Scientist: The target is a GFA family protein from Myxococcota: MKELLAQLEGGCHCGRVRFRVNVRAFEALDCNCSICAKKGFLHLIVEKADFELLQGELSTYTFGTGVAKHTFCRTCGIHAFYTPRSHPDGVDVNVRCLDGDALARFVVRPFDGQKWEENVGAIQGR

The starting minibinder is: GKLLLKILLLDDDGNRMDMHPFYYYQDLSKKERKAKIKDMEKEAEEYKKMPGVKKVFAKALYADPKDEGMNFFTMMEKAEKEIEKMMAAQ

Structure prediction before any mutation:
């Protein structure tokens, strides 16, 4: 298990969704797939053990196969985290939802999500 | 303890609708927990009245603070399985 570098909190805009995440690498992916681009979501994928939902009033949007569960705050609509298809045992955290100026600590890398199945090995373990 | 509330909606064709509300809270008082459950039950009844909604399933799960294996993920999985059983019984 990689060294713990920081334990950060975040959430939605209205405060109804709050979480805590253990950060083991300050790297985030900027995925260009249609739903990720429309959300403005910067991806920090962690193991479930590194993520704790503190509270939430949420809804899950699903489409197609329903494998990906796109979670958002029912009140303000912010997509703070979700369970990605590529890492069903993990959590995908939106770095833009981290408190304070935490985003400034991350290296953001472009990622071609339109070739997700071909690129899944490149993002495993992040 | 931890409280998970989940609602699942089926449309007129019996398919799962696109959106499914859920709620997660920690360390609510007993009075607060009962109030949240009552709010979910009221919300579920309102969905039953909406055009295009054929069936509504709702589940509340509570985990005692000493249940070390119960977190948001395990409780969500359990709630989903229980709702699937409710669906199969219909």
């Amino acid at each position: 298990m990689k060294e713990l570098l920081a334990q950060l909190e975040g959430g939605c805009h209205c405060g109804r969704v709050r979480f805590r995440v253990n950060v083991r690498a300050f790297e985030a992916l900027d995925c260009n797939c249609s739903i990720c681009a429309k959300k403005g979501f910067l991806h920090l994928i962690v193991e479930k053990a590194d993520f704790e939902l503190l509270q939430g009033e949420l809804s899950t949007y699903t489409f197609g196969t329903g494998v990906a569960k796109h979670t958002f705050c029912r009140t303000c609509g912010i997509h703070a985290f979700y369970t990605p298809r590529s890492h069903p045992d993990g959590v995908d955290v939106n770095v833009r939802c981290l408190d304070g100026d935490a985003l400034a600590r991350f290296v953001v890398r472009p990622f071609d999500g339109q070739k997700w199945e071909e690129n899944v090995g490149a993002i495993q373990g992040r | 303890g931890k409280l998970l509330l989940k609602i699942l909606l089926l449309d007129d064709d019996g398919n799962r609708m696109d959106m499914h509300p859920f709620y997660y809270y920690q360390d609510l008082s007993k009075k607060e927990r009962k109030a949240k459950i009552k709010d979910m039950e009221k919300e579920a009844e309102e969905y039953k009245k909406m055009p295009g909604v054929k069936k509504v399933f709702a589940k509340a799960l509570y985990a005692d603070p000493k249940d070390e294996g119960m977190n948001f993920f395990t409780m969500m999985e359990k709630a989903e399985k229980e709702i699937e059983k409710m669906m199969a019984a219909q």

Colleague: All structures, and all verdicts on whether a change helps binding, are computed rather than measured.

Scientist: What does Y24N+E80D do to the binder?

Colleague: Predicted affinity falls sharply. Binder Tyr24, on strand 2, originally lies against target Leu53 and Leu54 and pairs its backbone with target Gly56, while binder Glu80 on helix 2 only grazes target Lys69. Losing the ring's nonpolar surface may be the larger cost, but the candidate has no reliable placement to confirm this.

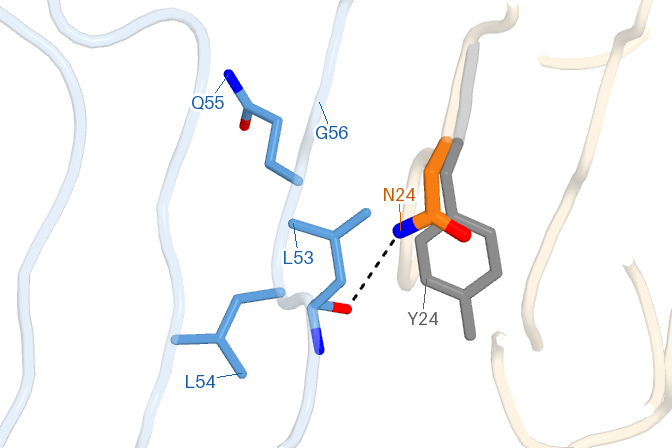
Y24N beside target Leu53, Leu54 and Gly56, with the old side chain gray, the new one orange and target residues blue. Each close-up shows one of several predicted models, with close polar atoms joined by dashes; the text goes by what most predictions agree on, which may be fewer bonds.

Scientist: And P21R+Y25I?

Colleague: It underperforms the start badly in silico, with no dependable bound structure. Originally, on binder strand 2, Pro21 touches target Arg74, and Tyr25 leans on and hydrogen-bonds to target Glu57. Arginine could repel Arg74, and isoleucine lacks the hydrogen-bonding hydroxyl.

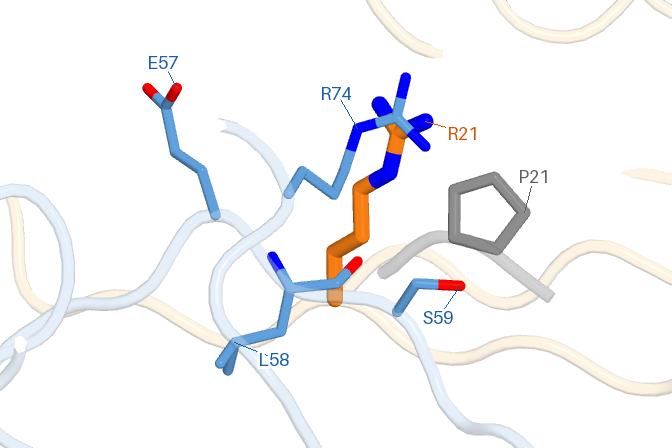
P21R overlaid on the earlier pose, near target Glu57 and Arg74.

Scientist: What about Y24H+E80R?

Colleague: This is computed to be strongly unfavorable, and its docking is uncertain. Histidine keeps a ring, but a smaller, more polar one that may suit target Leu53 and Leu54 poorly. The charge reversal at binder position 80 could also contribute.

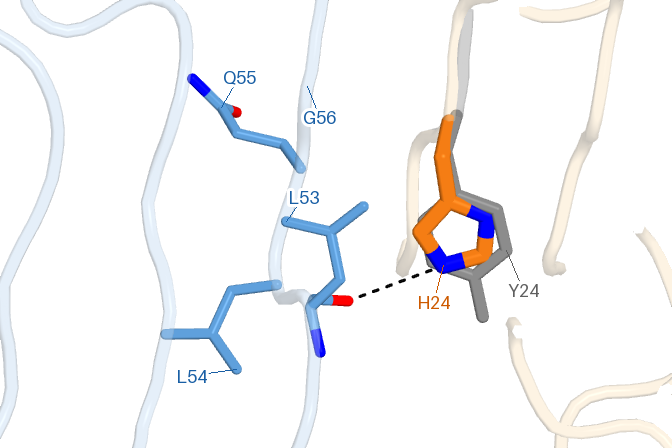
Y24H beside target Leu53 through Gly56.

Scientist: How does H20N+Y23F fare?

Colleague: Predicted affinity rises, making this the current lead. On binder strand 2, Asn20 keeps the backbone pairing with target Thr60, though the bond to target Ser59 goes. Binder Phe23 still rests on target Glu57 and Arg74, but has no hydroxyl to bond to the arginine. That arginine now hydrogen-bonds to binder Tyr47 and loses its packing with binder Pro21, while binder Gln26 gains a bond to target Glu52. These rearrangements may explain the gain, but neither change is isolated.

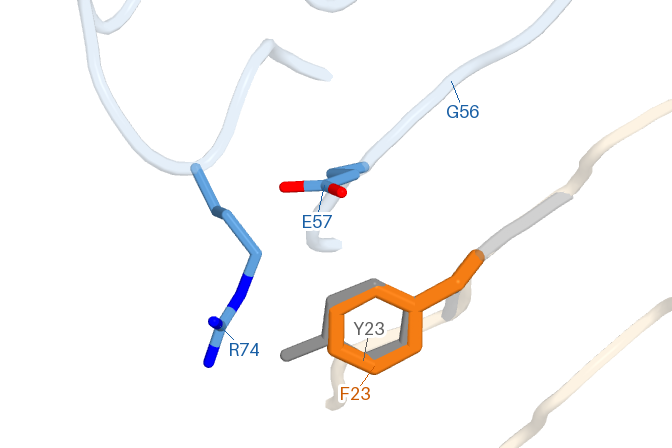
Y23F with target Gly56, Glu57 and Arg74.

Scientist: From that lead, what does Y24F+F72W give?

Colleague: It underperforms in silico. Binder Phe24 keeps tyrosine's contacts and adds target Leu54. On binder helix 2, Trp72 extends the contact with target Leu53 to Phe51 and Phe81. The bond from binder Tyr47 to target Arg74 disappears, but with so much added packing, the contacts don't clearly explain the decline.

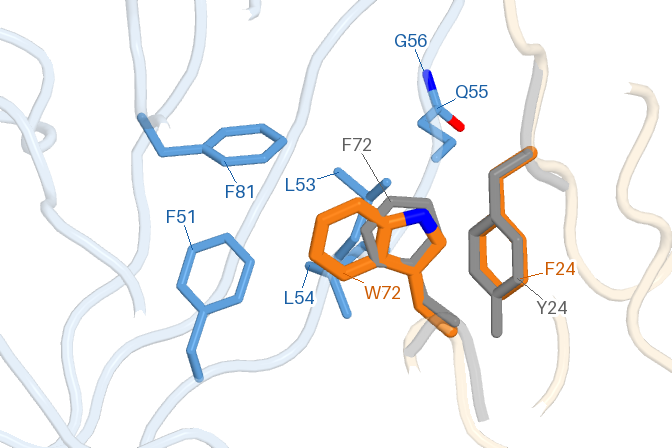
Y24F+F72W among target Phe51, Leu53, Leu54 and Phe81.

Scientist: And F72L+F73M?

Colleague: Predicted affinity falls steeply. Binder Leu72 keeps target Leu53 and adds Phe81. Binder Phe73 sits against target Lys48, Phe51 and Val91, and methionine trades Phe51 for Thr83. Binder Lys36 also loses its salt bridge to target Glu57. Flat, rigid rings may fill this patch better than aliphatic chains.

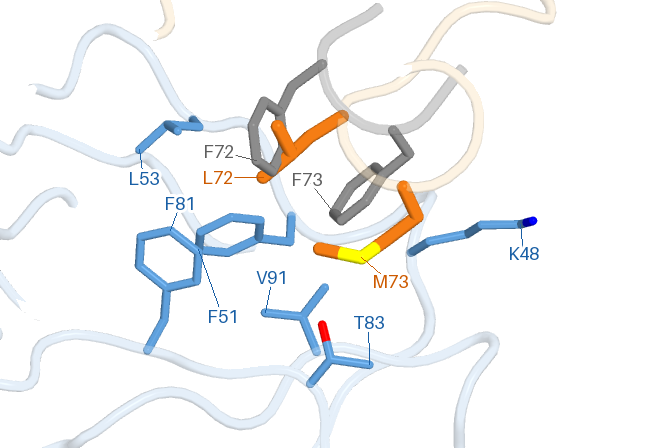
F72L+F73M with target Lys48, Phe51, Leu53, Phe81, Thr83 and Val91.

Scientist: What happens with P21M+F73Y?

Colleague: The pair is computed to be highly unfavorable, and no trustworthy complex emerges. Binder Pro21 only skims the target in the current lead, though it may constrain the strand's shape. Tyrosine might push a hydroxyl into the nonpolar patch at target Phe51 and Val91. Either could matter.

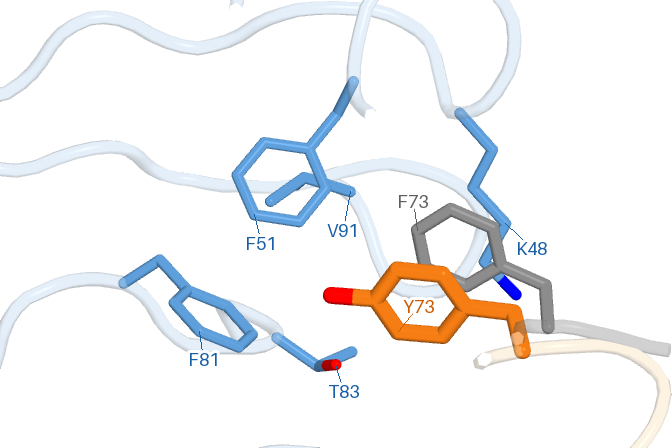
F73Y near target Lys48, Phe51 and Val91.

Scientist: What about M19G+F22H?

Colleague: It outperforms the current lead in silico and replaces it. On binder strand 2, Gly19 gives up methionine's contact with the target's Phe72, but its backbone bonds to target Ser59 and takes over the Thr60 pairing from binder Asn20. Binder His22 retains backbone pairing and packing with target Leu58 while losing target Thr71.

Elsewhere, binder Asp18 gains hydrogen bonds to target Thr62, binder Phe72 reaches target Leu58, and binder Tyr47 loses its bond to target Arg74. Glycine's flexibility may let the strand settle differently, though histidine could share the credit.

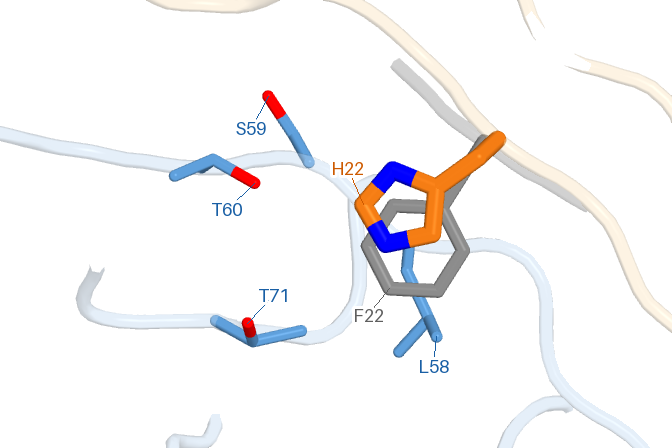
F22H beside target Leu58, Ser59, Thr60 and Thr71.

Scientist: What does E43N do alone?

Colleague: Predicted affinity falls. Glu43, on binder helix 1, forms a salt bridge with target Arg74, whereas the shorter, neutral asparagine makes no lasting contact. Binder Tyr47 regains its bond to that arginine, which apparently cannot replace the charge pair.

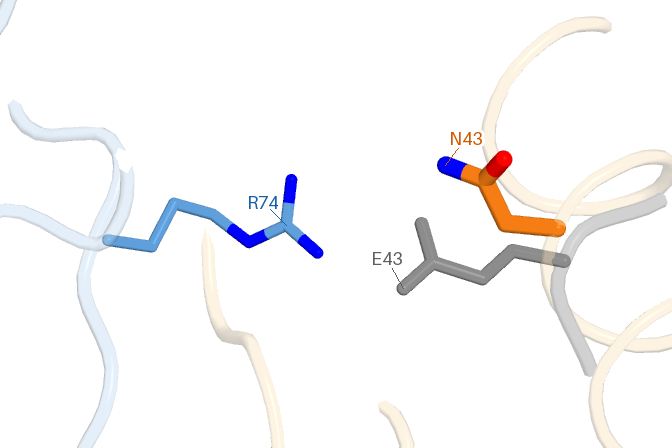
E43N and target Arg74.

Scientist: And F73S?

Colleague: That change is computed to be unfavorable. Serine still touches target Lys48 but loses Phe51 and Val91. A new salt bridge from binder Glu77 to target Lys48 seems insufficient to offset the lost hydrophobic contact.

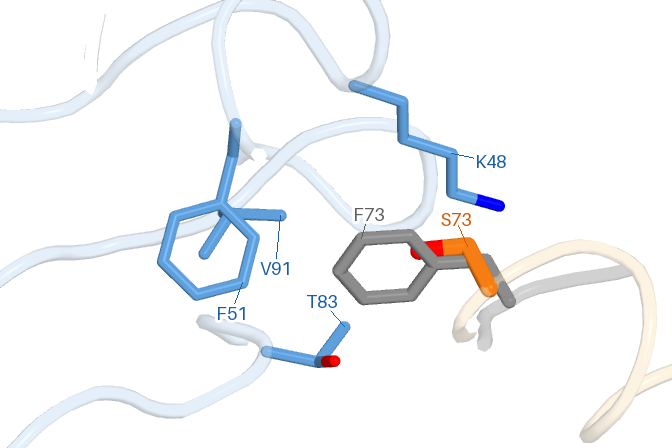
F73S with target Lys48, Phe51 and Val91.

Scientist: How does N20W+Y24V compare?

Colleague: It underperforms by a wide margin in silico. Binder Trp20, like asparagine, hardly engages the target, and binder Val24 keeps the contacts with target Leu53 and Gly56. Binder Gln26 gains target Leu54, but packing is lost between binder Asp18 and target Tyr61, and between binder Phe72 and target Leu58. The cost may therefore be indirect.

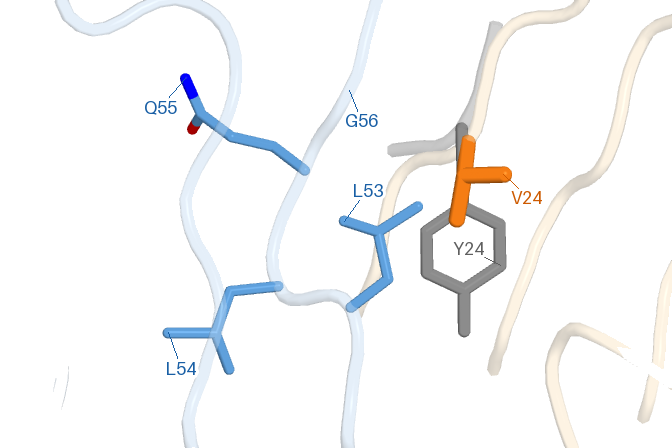
Y24V alongside target Leu53 through Gly56.

Scientist: What comes of K36L+Y47A?

Colleague: Predicted affinity falls. In the current lead, these binder helix 1 residues only brush target Glu57 and Arg74, respectively. Neither replacement holds a contact, although binder Tyr25 picks up target Gln55. Losing positive charge near Glu57 might matter, but such faint contacts explain little.

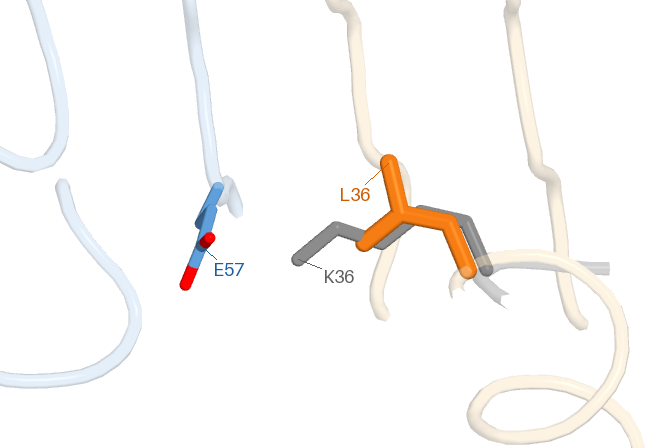
K36L and target Glu57.

Scientist: What about F72Y?

Colleague: The change is computed to be favorable, and this candidate becomes the current lead. Binder Tyr72 meets target Leu53, Leu58 and Phe81, just as phenylalanine does. The added hydroxyl shows no new bond to the target, so the contacts leave the gain unexplained.

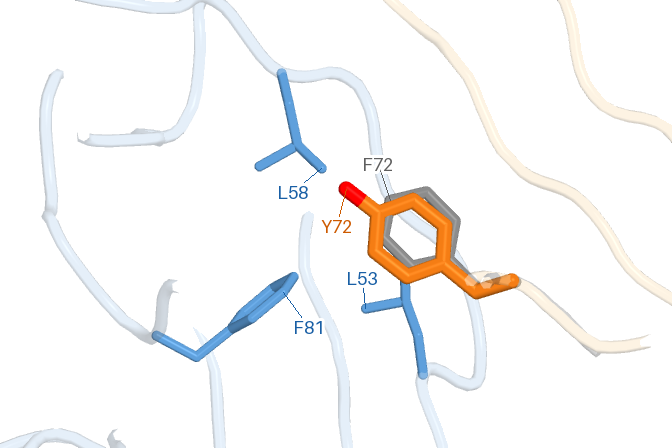
F72Y among target Leu53, Leu58 and Phe81.

Scientist: And Y25W+F73T?

Colleague: Predicted affinity falls a long way, and the binding arrangement is unresolved. Tryptophan may disturb the hydrogen bond that binder Tyr25 makes to target Glu57, while threonine is probably too small to span target Phe51 and Val91.

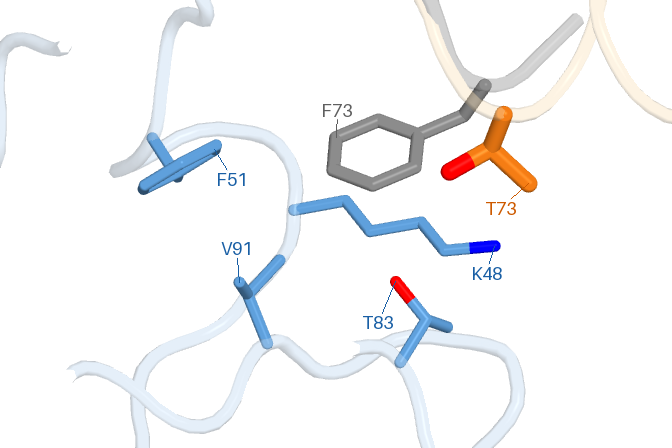
F73T superimposed on the earlier pose, near target Lys48, Phe51 and Val91.

Scientist: What does N20T+F23K do?

Colleague: It heavily underperforms in silico and cannot be placed reliably. Binder Asn20 is peripheral in the current lead, but binder Phe23 lies across target Glu57 and Arg74. Lysine removes that flat surface and could repel the arginine, though threonine's role cannot be separated.

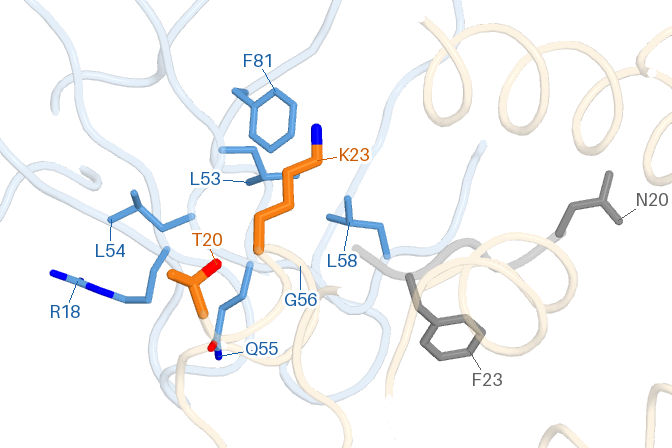
N20T+F23K overlaid on the earlier pose, with target residues including Leu53, Gly56, Leu58 and Phe81.

Scientist: How about D18P+Y24K?

Colleague: This is computed to be very unfavorable. Asp18, in a binder loop, contacts target Tyr61 and hydrogen-bonds to Thr62, and proline keeps neither interaction. Binder Lys24 leaves target Leu53 and Gly56 for Glu57, close to the like charge of target Arg74. The binder shifts, with its Pro21 engaging target Thr60, its Gly19 releasing target Ser59 and its His22 releasing target Leu58. That suggests the strand slips out of register.

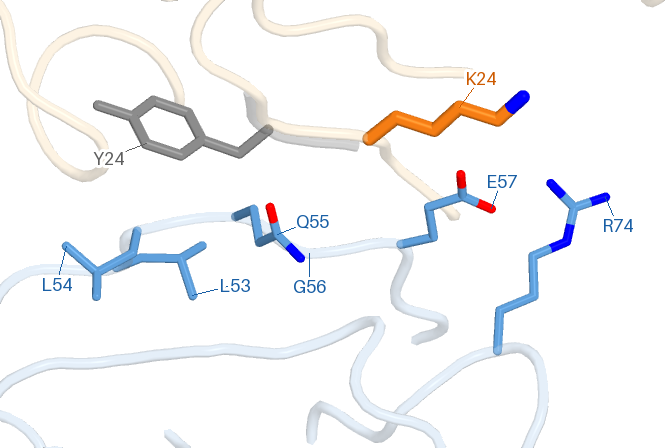
Y24K with target Leu53, Gly56, Glu57 and Arg74.

Scientist: Which design is best overall?

Colleague: The one carrying H20N+Y23F, M19G+F22H and F72Y, which far outperforms the start in silico. Its sequence is: GKLLLKILLLDDDGNRMDGNPHFYYQDLSKKERKAKIKDMEKEAEEYKKMPGVKKVFAKALYADPKDEGMNYFTMMEKAEKEIEKMMAAQ

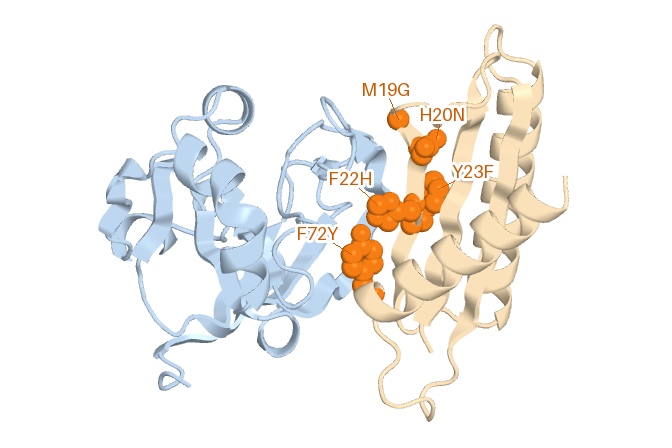
The final complex, with the target pale blue, the binder pale orange and side chains that differ from the start as orange spheres.

Scientist: So what does this target want from a binder?

Colleague: The predictions favor a strand whose backbone pairs with target Thr60, Leu58 and Gly56, here through binder Gly19, His22 and Tyr24. Polar residues hold its ends, with binder Asp18 bonding to target Thr62 and binder Gln26 to target Glu52 and Leu53.

They also favor aromatic cover for the hydrophobic patch: binder Tyr24 on target Leu53, binder Tyr72 on target Leu53, Leu58 and Phe81, and binder Phe73 on target Phe51 and Val91. Around target Glu57 and Arg74, the preferred binder residues are a flat Phe23, a hydrogen-bonding Tyr25 and an acidic Glu43.

Single changes argue against removing the charge at binder position 43 or the ring at 73. Paired changes suggest, less directly, avoiding replacements for binder Tyr24 or Tyr25, proline at 18, and positive charge near target Arg74. Extra bulk or more contacts alone do not ensure higher predicted affinity.